Designing a nanobody against a schistosome protein

The target is late endosomal/lysosomal adaptor and MAPK and MTOR activator 5, from Schistosomatidae.

Target sequence: METKLLGNLSRVSSNPKVTAVQCIDSDGLCIASHGTVNDQTAGVLSSIYKHAAGIEESSESPVLIIEFESKSSILCEVYGVLTVVHKNQ

Starting nanobody, numbered sequentially along its chain: QVQLVESGGGMVQPGGSLRLSCAASGFTFSNYDMHWVRRAPGKGPEWVSTIDPKGYRPYYADSVKGRFTISRDNAKNTLYLQMNSLKPEDTALYYCAKDDNKYYFDLFEESYWGQGTQVTVSS

Modelled complex:
Amino acid sequence: METKLLGNLSRVSSNPKVTAVQCIDSDGLCIASHGTVNDQTAGVLSSIYKHAAGIEESSESPVLIIEFESKSSILCEVYGVLTVVHKNQ
Amino acid sequence: QVQLVESGGGMVQPGGSLRLSCAASGFTFSNYDMHWVRRAPGKGPEWVSTIDPKGYRPYYADSVKGRFTISRDNAKNTLYLQMNSLKPEDTALYYCAKDDNKYYFDLFEESYWGQGTQVTVSS
Repeated sequence: METKLLGNLSRVSSNPKVTAVQCIDSDGLCIASHGTVNDQTAGVLSSIYKHAAGIEESSESPVLIIEFESKSSILCEVYGVLTVVHKNQ
Repeated sequence: QVQLVESGGGMVQPGGSLRLSCAASGFTFSNYDMHWVRRAPGKGPEWVSTIDPKGYRPYYADSVKGRFTISRDNAKNTLYLQMNSLKPEDTALYYCAKDDNKYYFDLFEESYWGQGTQVTVSS
């Protein structure tokens, strides 16, 4: 689990548009990252994702996209953890 | 709908060369970065190369630098990968991908990447 997760972070982070990748556990703690991440926002990202997951009454895990003018963040649940890709547009 | 069709794979000996093609349709090809990604047996997707919309700035994974050349022909909506000095480690199913949010999600979900084109390097 952990070795595969770390390998996936490295693969995604090698892409030139990716600025950072982070994995956040169910407690809102950043448990793995590549690139520069703000640990203070991990809990905010976790809370946003949990609220988005509550929109559907099914157990489906959503993919959430937060777009800014020059950057975006993609949030999805992978292997039981919240994974966030931060990238340039 | 977005369609990407890879071709040009095959079996070659170490040191050989192949040229992969990717025919794109269903979107304005010239507006997007394009990627090559490969999947070796028993492994997850590995980013190989990226090229900007106009074809001026190629990027490569360390493992393929100096051996592979990415290019695009926007008039033909086609992406290319010239692979030289092939090694057994290059054996994989090769896919092209449009740079969009789904691409970054697919790298983690290991979801369907389409058919791809098989490259096999063995003596």

Every structure and outcome described here is a computed prediction, not a measurement.

1. Problem: The starting design is our first reference. Its Asp33, in CDR1, forms a salt bridge with target Lys17, and its Phe105, in CDR3, rests on target Val63 and Cys76. What is the expected outcome of changing aspartate 33 to arginine and phenylalanine 105 to tyrosine? Solution: Probably greatly diminished binding. No reliable complex emerges. Arginine may repel the lysine, though we cannot separate the two substitutions.

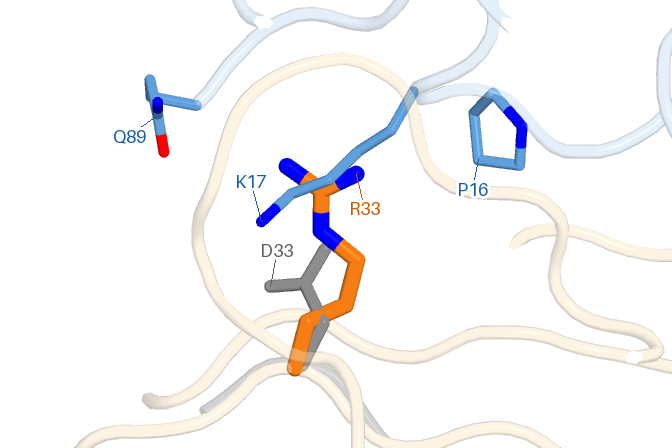
Aspartate 33 to arginine is overlaid on the reference pose near target Lys17, with the old side chain gray, the new one orange and target residues blue. Throughout, dashed lines are the polar contacts of just the one model drawn; a bond that most other predictions lack is treated as absent in the text.

2. Problem: In CDR3, binder Tyr103 hydrogen-bonds to target Asn15, while binder Glu109 grazes target Glu77 and Val78. Does changing tyrosine 103 to proline and glutamate 109 to arginine tighten or loosen the modelled complex? Solution: It loosens it severely, leaving the binder's placement uncertain. Proline cannot supply that hydrogen bond and may distort the loop.

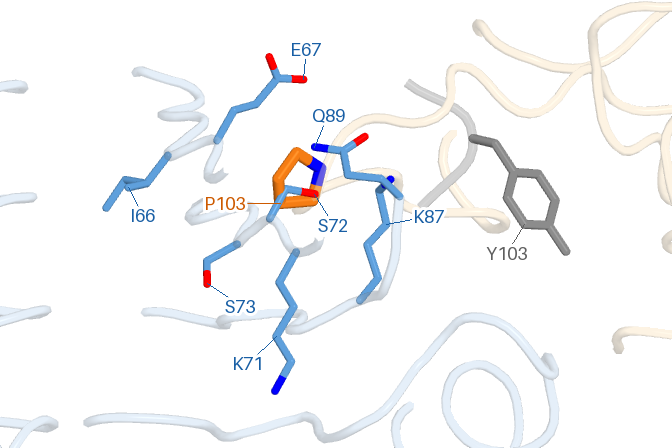
Tyrosine 103 to proline is overlaid on the reference pose, with target Glu67, Ser72 and Lys87.

3. Problem: Binder Phe108 lies against target Asn8, Leu9, Val12, Val21, Val78, Thr83 and Val85, while its CDR3 neighbor Glu110 has no lasting contact. Is the interaction likely to be reinforced by changing phenylalanine 108 to arginine and glutamate 110 to valine? Solution: No, likely badly undermined. There is no dependable structure to inspect, but this largely nonpolar patch would plausibly resist a buried charge.

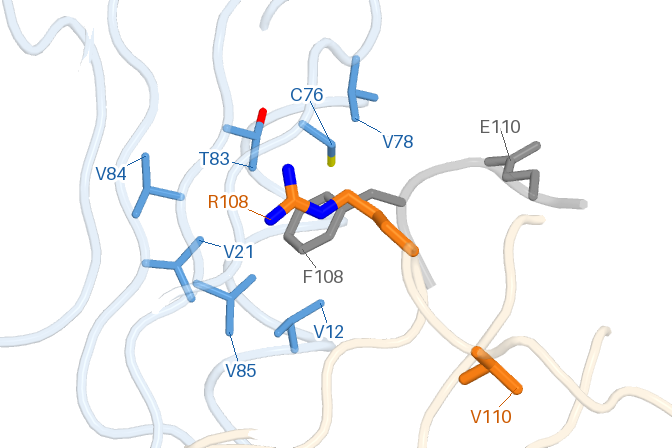
Phenylalanine 108 to arginine and glutamate 110 to valine are overlaid on the reference pose, with target Val12, Val78 and Val85.

4. Problem: Binder Asp33 pairs with target Lys17, and binder Glu110 has no steady partner. What do we expect from aspartate 33 to valine and glutamate 110 to tyrosine? Solution: Probably much weaker binding, with no settled arrangement. Valine offers the lysine neither an opposite charge nor a broad face to lie against, which may explain part of the loss.

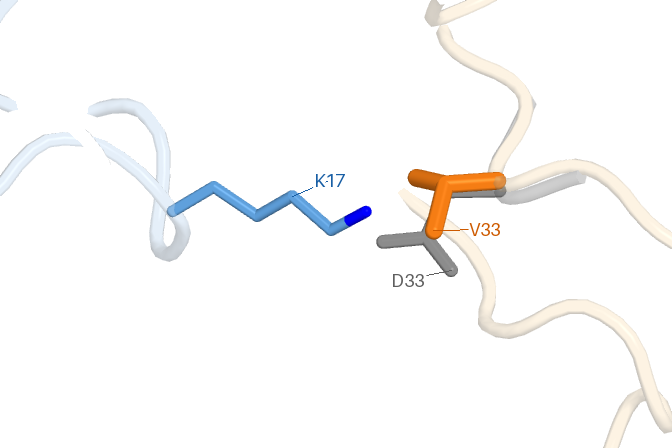
Aspartate 33 to valine is overlaid on the reference pose beside target Lys17.

5. Problem: Binder Asn101, in CDR3, sits against target Ile65 and Ile74, and binder Glu109 skims target Glu77 and Val78. Does changing asparagine 101 to glutamine and glutamate 109 to asparagine tighten or loosen the modelled complex? Solution: It loosens it sharply, and the binder cannot be placed reliably. The contacts do not explain why such mild substitutions cost so much.

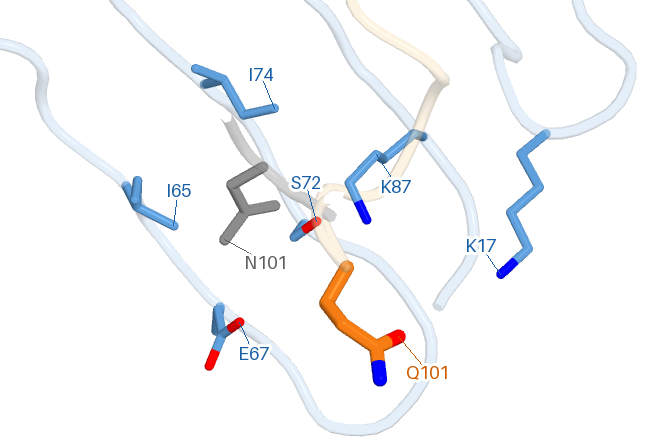
Asparagine 101 to glutamine is overlaid on the reference pose near target Ile65 and Ile74.

6. Problem: Binder Tyr104, in CDR3, touches target Val18, Ile74, Val85 and Lys87; binder Asp33 holds its salt bridge and Phe108 its nonpolar patch. Is binding likely to be reinforced by aspartate 33 to glutamate, tyrosine 104 to asparagine and phenylalanine 108 to methionine? Solution: No, likely greatly undermined, with no trustworthy pose. The charge at 33 survives, so lost aromatic packing is a reasonable suspect, although glutamate's extra length could also matter.

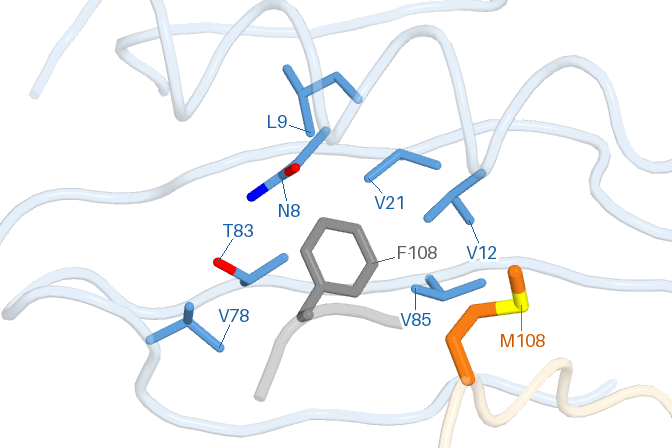
Phenylalanine 108 to methionine is overlaid on the reference pose, with target Leu9, Val12 and Val78.

7. Problem: Binder Tyr103 bonds to target Asn15, and binder Tyr104 lies between target Val18 and the strands. What is the expected outcome of tyrosine 103 to leucine and tyrosine 104 to threonine? Solution: Probably far weaker binding. No convincing complex forms, perhaps because leucine lacks the hydroxyl and threonine is too short to replace a ring.

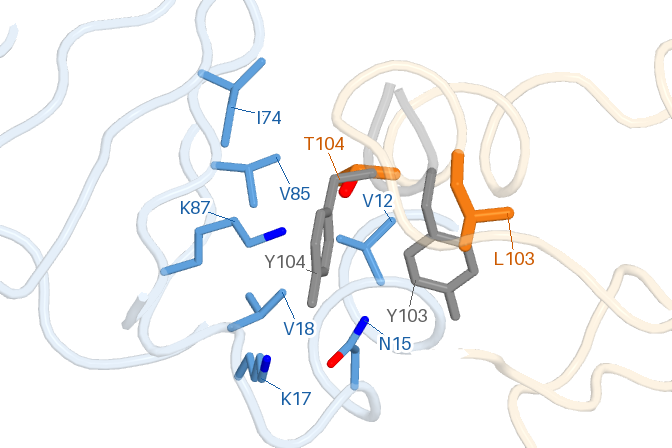
Tyrosine 104 to threonine and tyrosine 103 to leucine appear with target Asn15, Val18 and Ile74.

8. Problem: Binder Thr50, in CDR2, touches target Pro16; binder Leu107, in CDR3, touches target Val12; and binder Phe108 covers the nonpolar patch. Does changing threonine 50 to leucine, leucine 107 to aspartate and phenylalanine 108 to aspartate tighten or loosen the modelled complex? Solution: It tightens it, and this design becomes the reference. The binder shifts, bringing Leu50 against target Lys17, Asp107 near target Asn8 and Asp108 against target Lys4. Framework Val37 and Pro45 now lean on target Arg11, and binder Asp99 gains a salt bridge to target Lys87. Binder Pro45 loses its backbone hydrogen bond to that arginine, and binder Asn101 and Phe105 leave target Ile65 and Val63, respectively. The aspartates may suit the positively charged helix face, with the shift compensating for the lost ring, but no single substitution earns the credit.

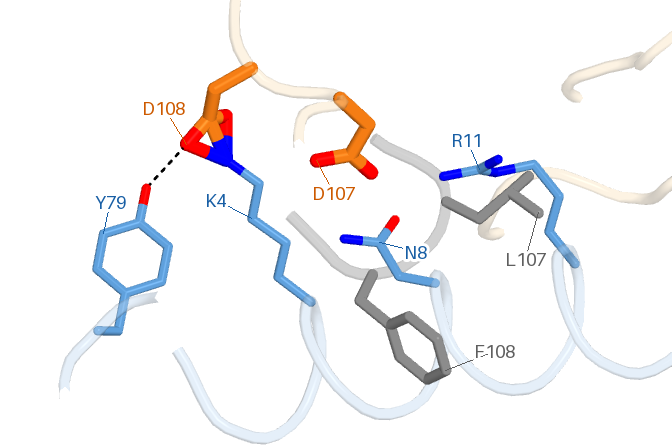
Phenylalanine 108 to aspartate and leucine 107 to aspartate appear near target Lys4 and Asn8, with the old binder overlaid on the new pose.

9. Problem: Binder Asn101 now touches target Val63, and binder Phe105 covers target Ile74, Leu75, Cys76, Thr83 and Val85. Is the interaction likely to be reinforced by asparagine 101 to aspartate and phenylalanine 105 to tyrosine? Solution: Yes, likely reinforced, and both substitutions enter the reference. Binder Asp101 meets target Ile65, Tyr105 meets target Val63 and Ile74, and Tyr104 trades target Val12 for Val18. Tyrosine's hydroxyl may favor a different seat for the ring on the strands. The contacts explain the gain poorly, however: Asp101 sits near the like charge of target Glu67, binder Asp99 loses its bridge to target Lys87, and binder Tyr59 leaves target Lys17.

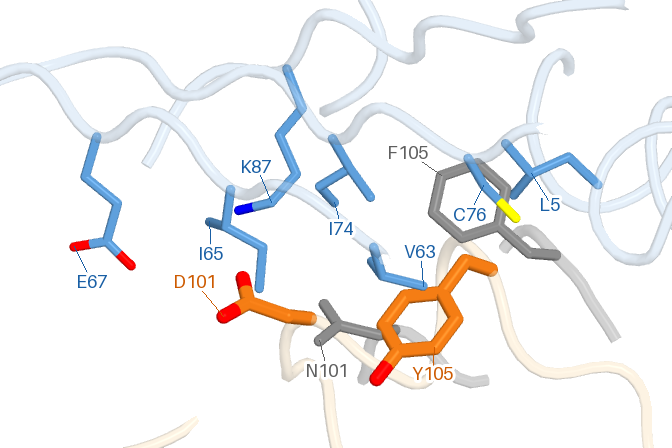
Phenylalanine 105 to tyrosine and asparagine 101 to aspartate appear with target Val63, Ile65, Glu67 and Ile74.

10. Problem: Binder Asp33 still pairs with target Lys17, while binder Asp107 only brushes target Lys4 and Asn8. What do we expect from aspartate 33 to tyrosine and aspartate 107 to tryptophan? Solution: Probably improved binding, and both are carried forward. Tyr33 lies against target Lys17, and Trp107 spans target Leu5, Asn8, Leu9 and Val12 on the helix and Val78 and Thr83 on the strands. Binder Asp101 gains a salt bridge to target Lys87, and binder Pro45 reaches target Asn8. The large indole plausibly helps by reclaiming much of the patch that binder Phe108 once covered, though its effect is not isolated.

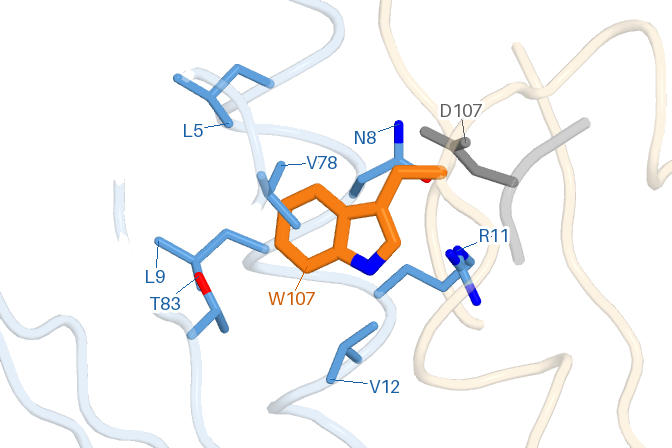
Aspartate 107 to tryptophan appears among target Leu5, Leu9, Val12 and Val78.

11. Problem: Binder Tyr33 rests on target Lys17, and binder Tyr105 on target Val63, Ile74 and Cys76. Does returning tyrosine 33 to aspartate and tyrosine 105 to phenylalanine tighten or loosen the modelled complex? Solution: It loosens it drastically, leaving no reliable pose. Both restored residues make contacts in earlier references, so their value apparently depends on the surrounding interface.

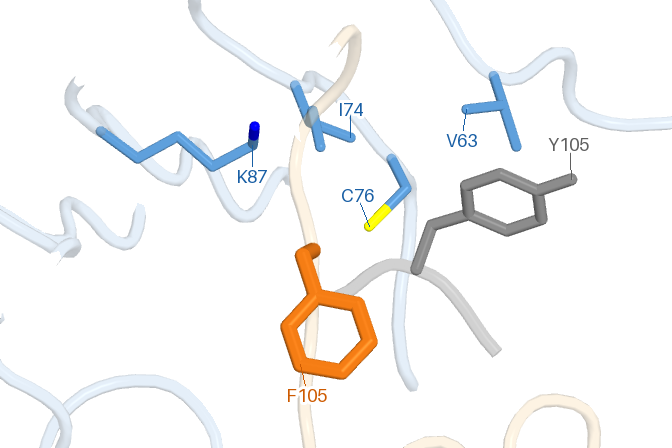
Tyrosine 105 to phenylalanine is overlaid on the reference pose near target Val63, Ile74 and Cys76.

12. Problem: Binder Tyr105 lies on the target's strands, Trp107 fills the patch between helix and strands, and Glu109 grazes target Lys4. Is binding likely to be reinforced by tyrosine 105 to valine, tryptophan 107 to tyrosine and glutamate 109 to lysine? Solution: No, likely severely undermined, and the new contacts are uncertain. Two smaller side chains may cover too little nonpolar surface, and lysine may be unwelcome near target Lys4.

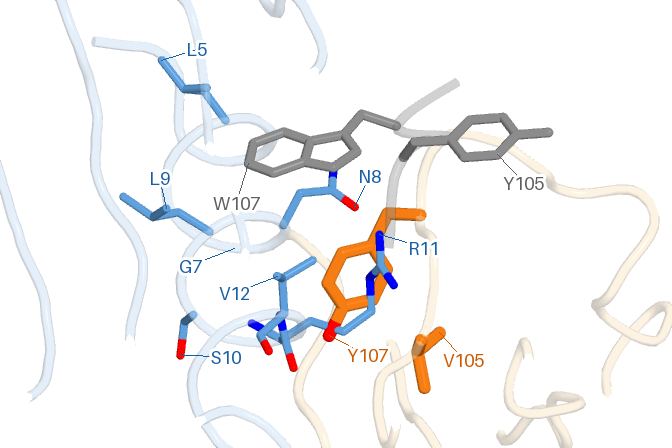
Tryptophan 107 to tyrosine and tyrosine 105 to valine are overlaid on the reference pose, with target Leu5, Asn8 and Val12.

13. Problem: Binder Asp99, in CDR3, forms a salt bridge with target Lys17; binder Tyr103 meets target Arg11 through packing and a backbone hydrogen bond; and binder Trp107 occupies its patch. What is the expected outcome of aspartate 99 to glutamine, tyrosine 103 to aspartate and tryptophan 107 to tyrosine? Solution: Probably greatly diminished binding, without a credible complex. Giving up a charge pair and aromatic surface together may be too much.

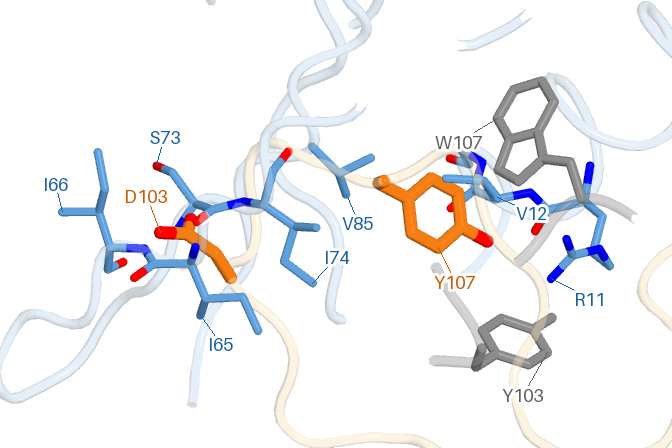
Tryptophan 107 to tyrosine and tyrosine 103 to aspartate are overlaid on the reference pose, with target Arg11, Val12 and Ile74.

14. Problem: Binder Trp107 reaches from target Leu5 to Val78, while binder Glu109 hardly meets target Lys4. Does changing tryptophan 107 to glycine and glutamate 109 to tyrosine tighten or loosen the modelled complex? Solution: It loosens it. Gly107 makes only a backbone hydrogen bond to target Asn8, which binder Pro45 no longer touches. Binder Tyr109 settles on target Arg11 and binder Tyr104 on target Asn15, but these gains seem unable to replace the indole's packing.

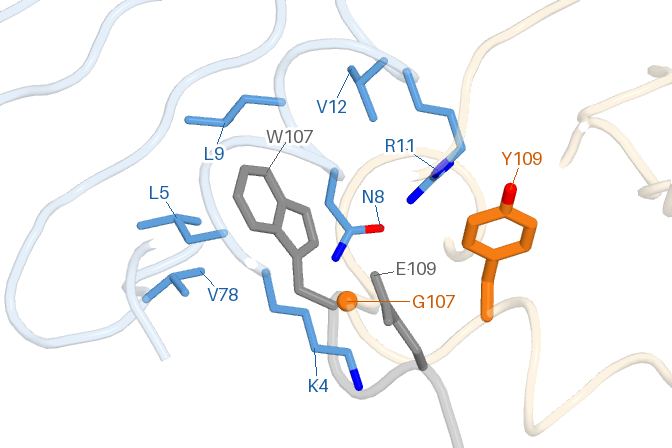
Tryptophan 107 to glycine and glutamate 109 to tyrosine appear with target Lys4, Asn8 and Arg11.

15. Problem: Binder Tyr33 touches target Lys17, Leu50 touches target Pro16 and Lys17, and Trp107 covers the nonpolar patch. Is the interaction likely to be reinforced by tyrosine 33 to aspartate, leucine 50 to threonine and tryptophan 107 to leucine? Solution: No, likely undermined. Binder Asp33 and Glu110 form salt bridges with target Lys17 and Lys4, respectively, but binder Asp101 loses its bridge to target Lys87. Thr50 only skims target Asn15, which binder His35 leaves. Leu107 keeps part of the patch and adds a backbone hydrogen bond to target Asn8, yet misses target Leu9 and Val12. The lost packing probably outweighs the new charge pairs.

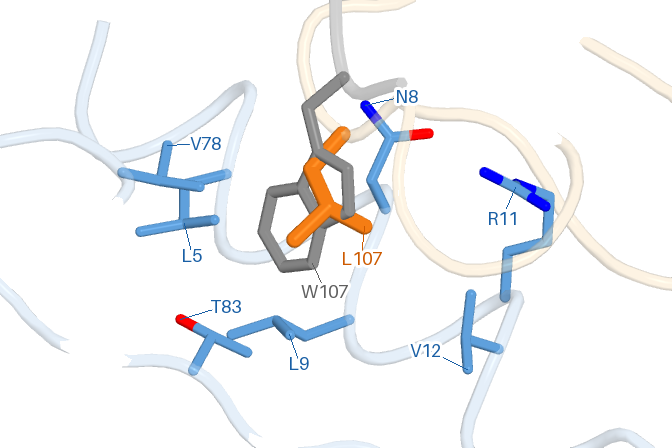
Tryptophan 107 to leucine appears with target Leu5, Asn8, Leu9 and Val12.

16. Problem: Binder Tyr105 contacts target Val63, Ile74 and Cys76, beside the patch under binder Trp107. What do we expect from tyrosine 105 to phenylalanine and tryptophan 107 to leucine? Solution: Probably much weaker binding, with no dependable pose. Trial 15 keeps Tyr105 and suffers less despite carrying Asp33 and Leu107, whereas pairing either with Phe105, here or in trial 11, costs far more. This suggests that the hydroxyl matters, although the contacts reveal no hydrogen bond for it.

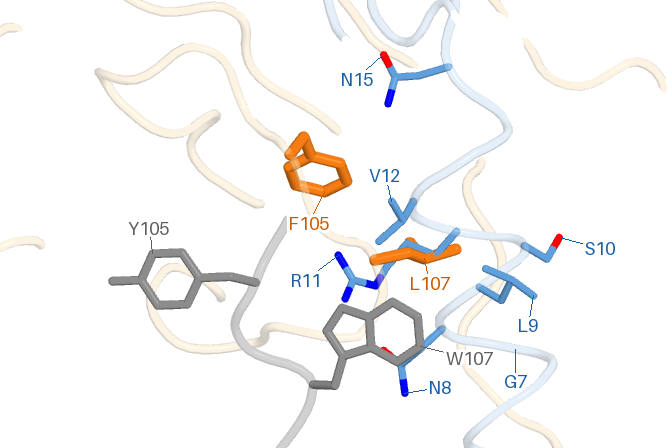
Tryptophan 107 to leucine and tyrosine 105 to phenylalanine are overlaid on the reference pose, with target Asn8, Leu9 and Val12.

The best design is the reference from trial 10, which carries Tyr33, Leu50, Asp101, Tyr105, Trp107 and Asp108. Its interface is modelled with confidence, and it is predicted to bind far better than the start.

Final sequence: QVQLVESGGGMVQPGGSLRLSCAASGFTFSNYYMHWVRRAPGKGPEWVSLIDPKGYRPYYADSVKGRFTISRDNAKNTLYLQMNSLKPEDTALYYCAKDDDKYYYDWDEESYWGQGTQVTVSS

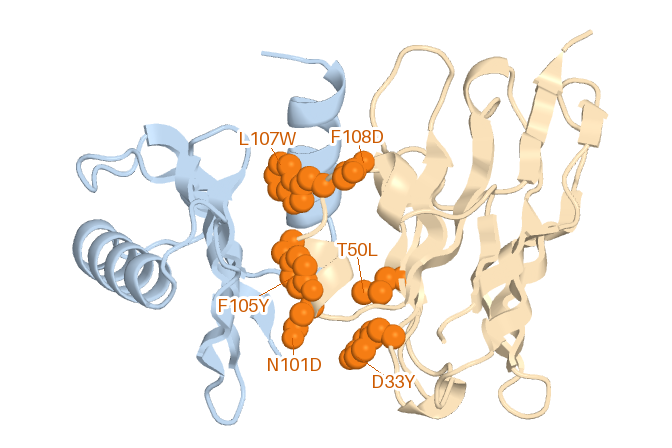
The final complex shows the target in pale blue and the binder in pale orange, with side chains that differ from the start as orange spheres.

What, then, does this target want from a binder? The predictions favor an aromatic CDR3: tryptophan at 107 for the nonpolar patch between helix and strands, tyrosines at 104 and 105 around target Ile74, and tyrosine at 103 against target Arg11. Binder Tyr104 also hydrogen-bonds to target Asn15. Aspartates at binder 99 and 101 pair with target Lys17 and Lys87. Binder Tyr33, Trp47, Leu50 and Tyr59 enclose the target loop at Pro16 and Lys17, while framework Val37, Pro45, Trp47 and Trp113 gather around target Arg11.

The predictions disfavor designs that shrink Trp107, remove the rings at 103 or 104, or replace Tyr105 in the final pose, and they give no support to adding positive charge at binder 33, 108 or 109. Because every trial combines substitutions, each of these preferences remains an inference.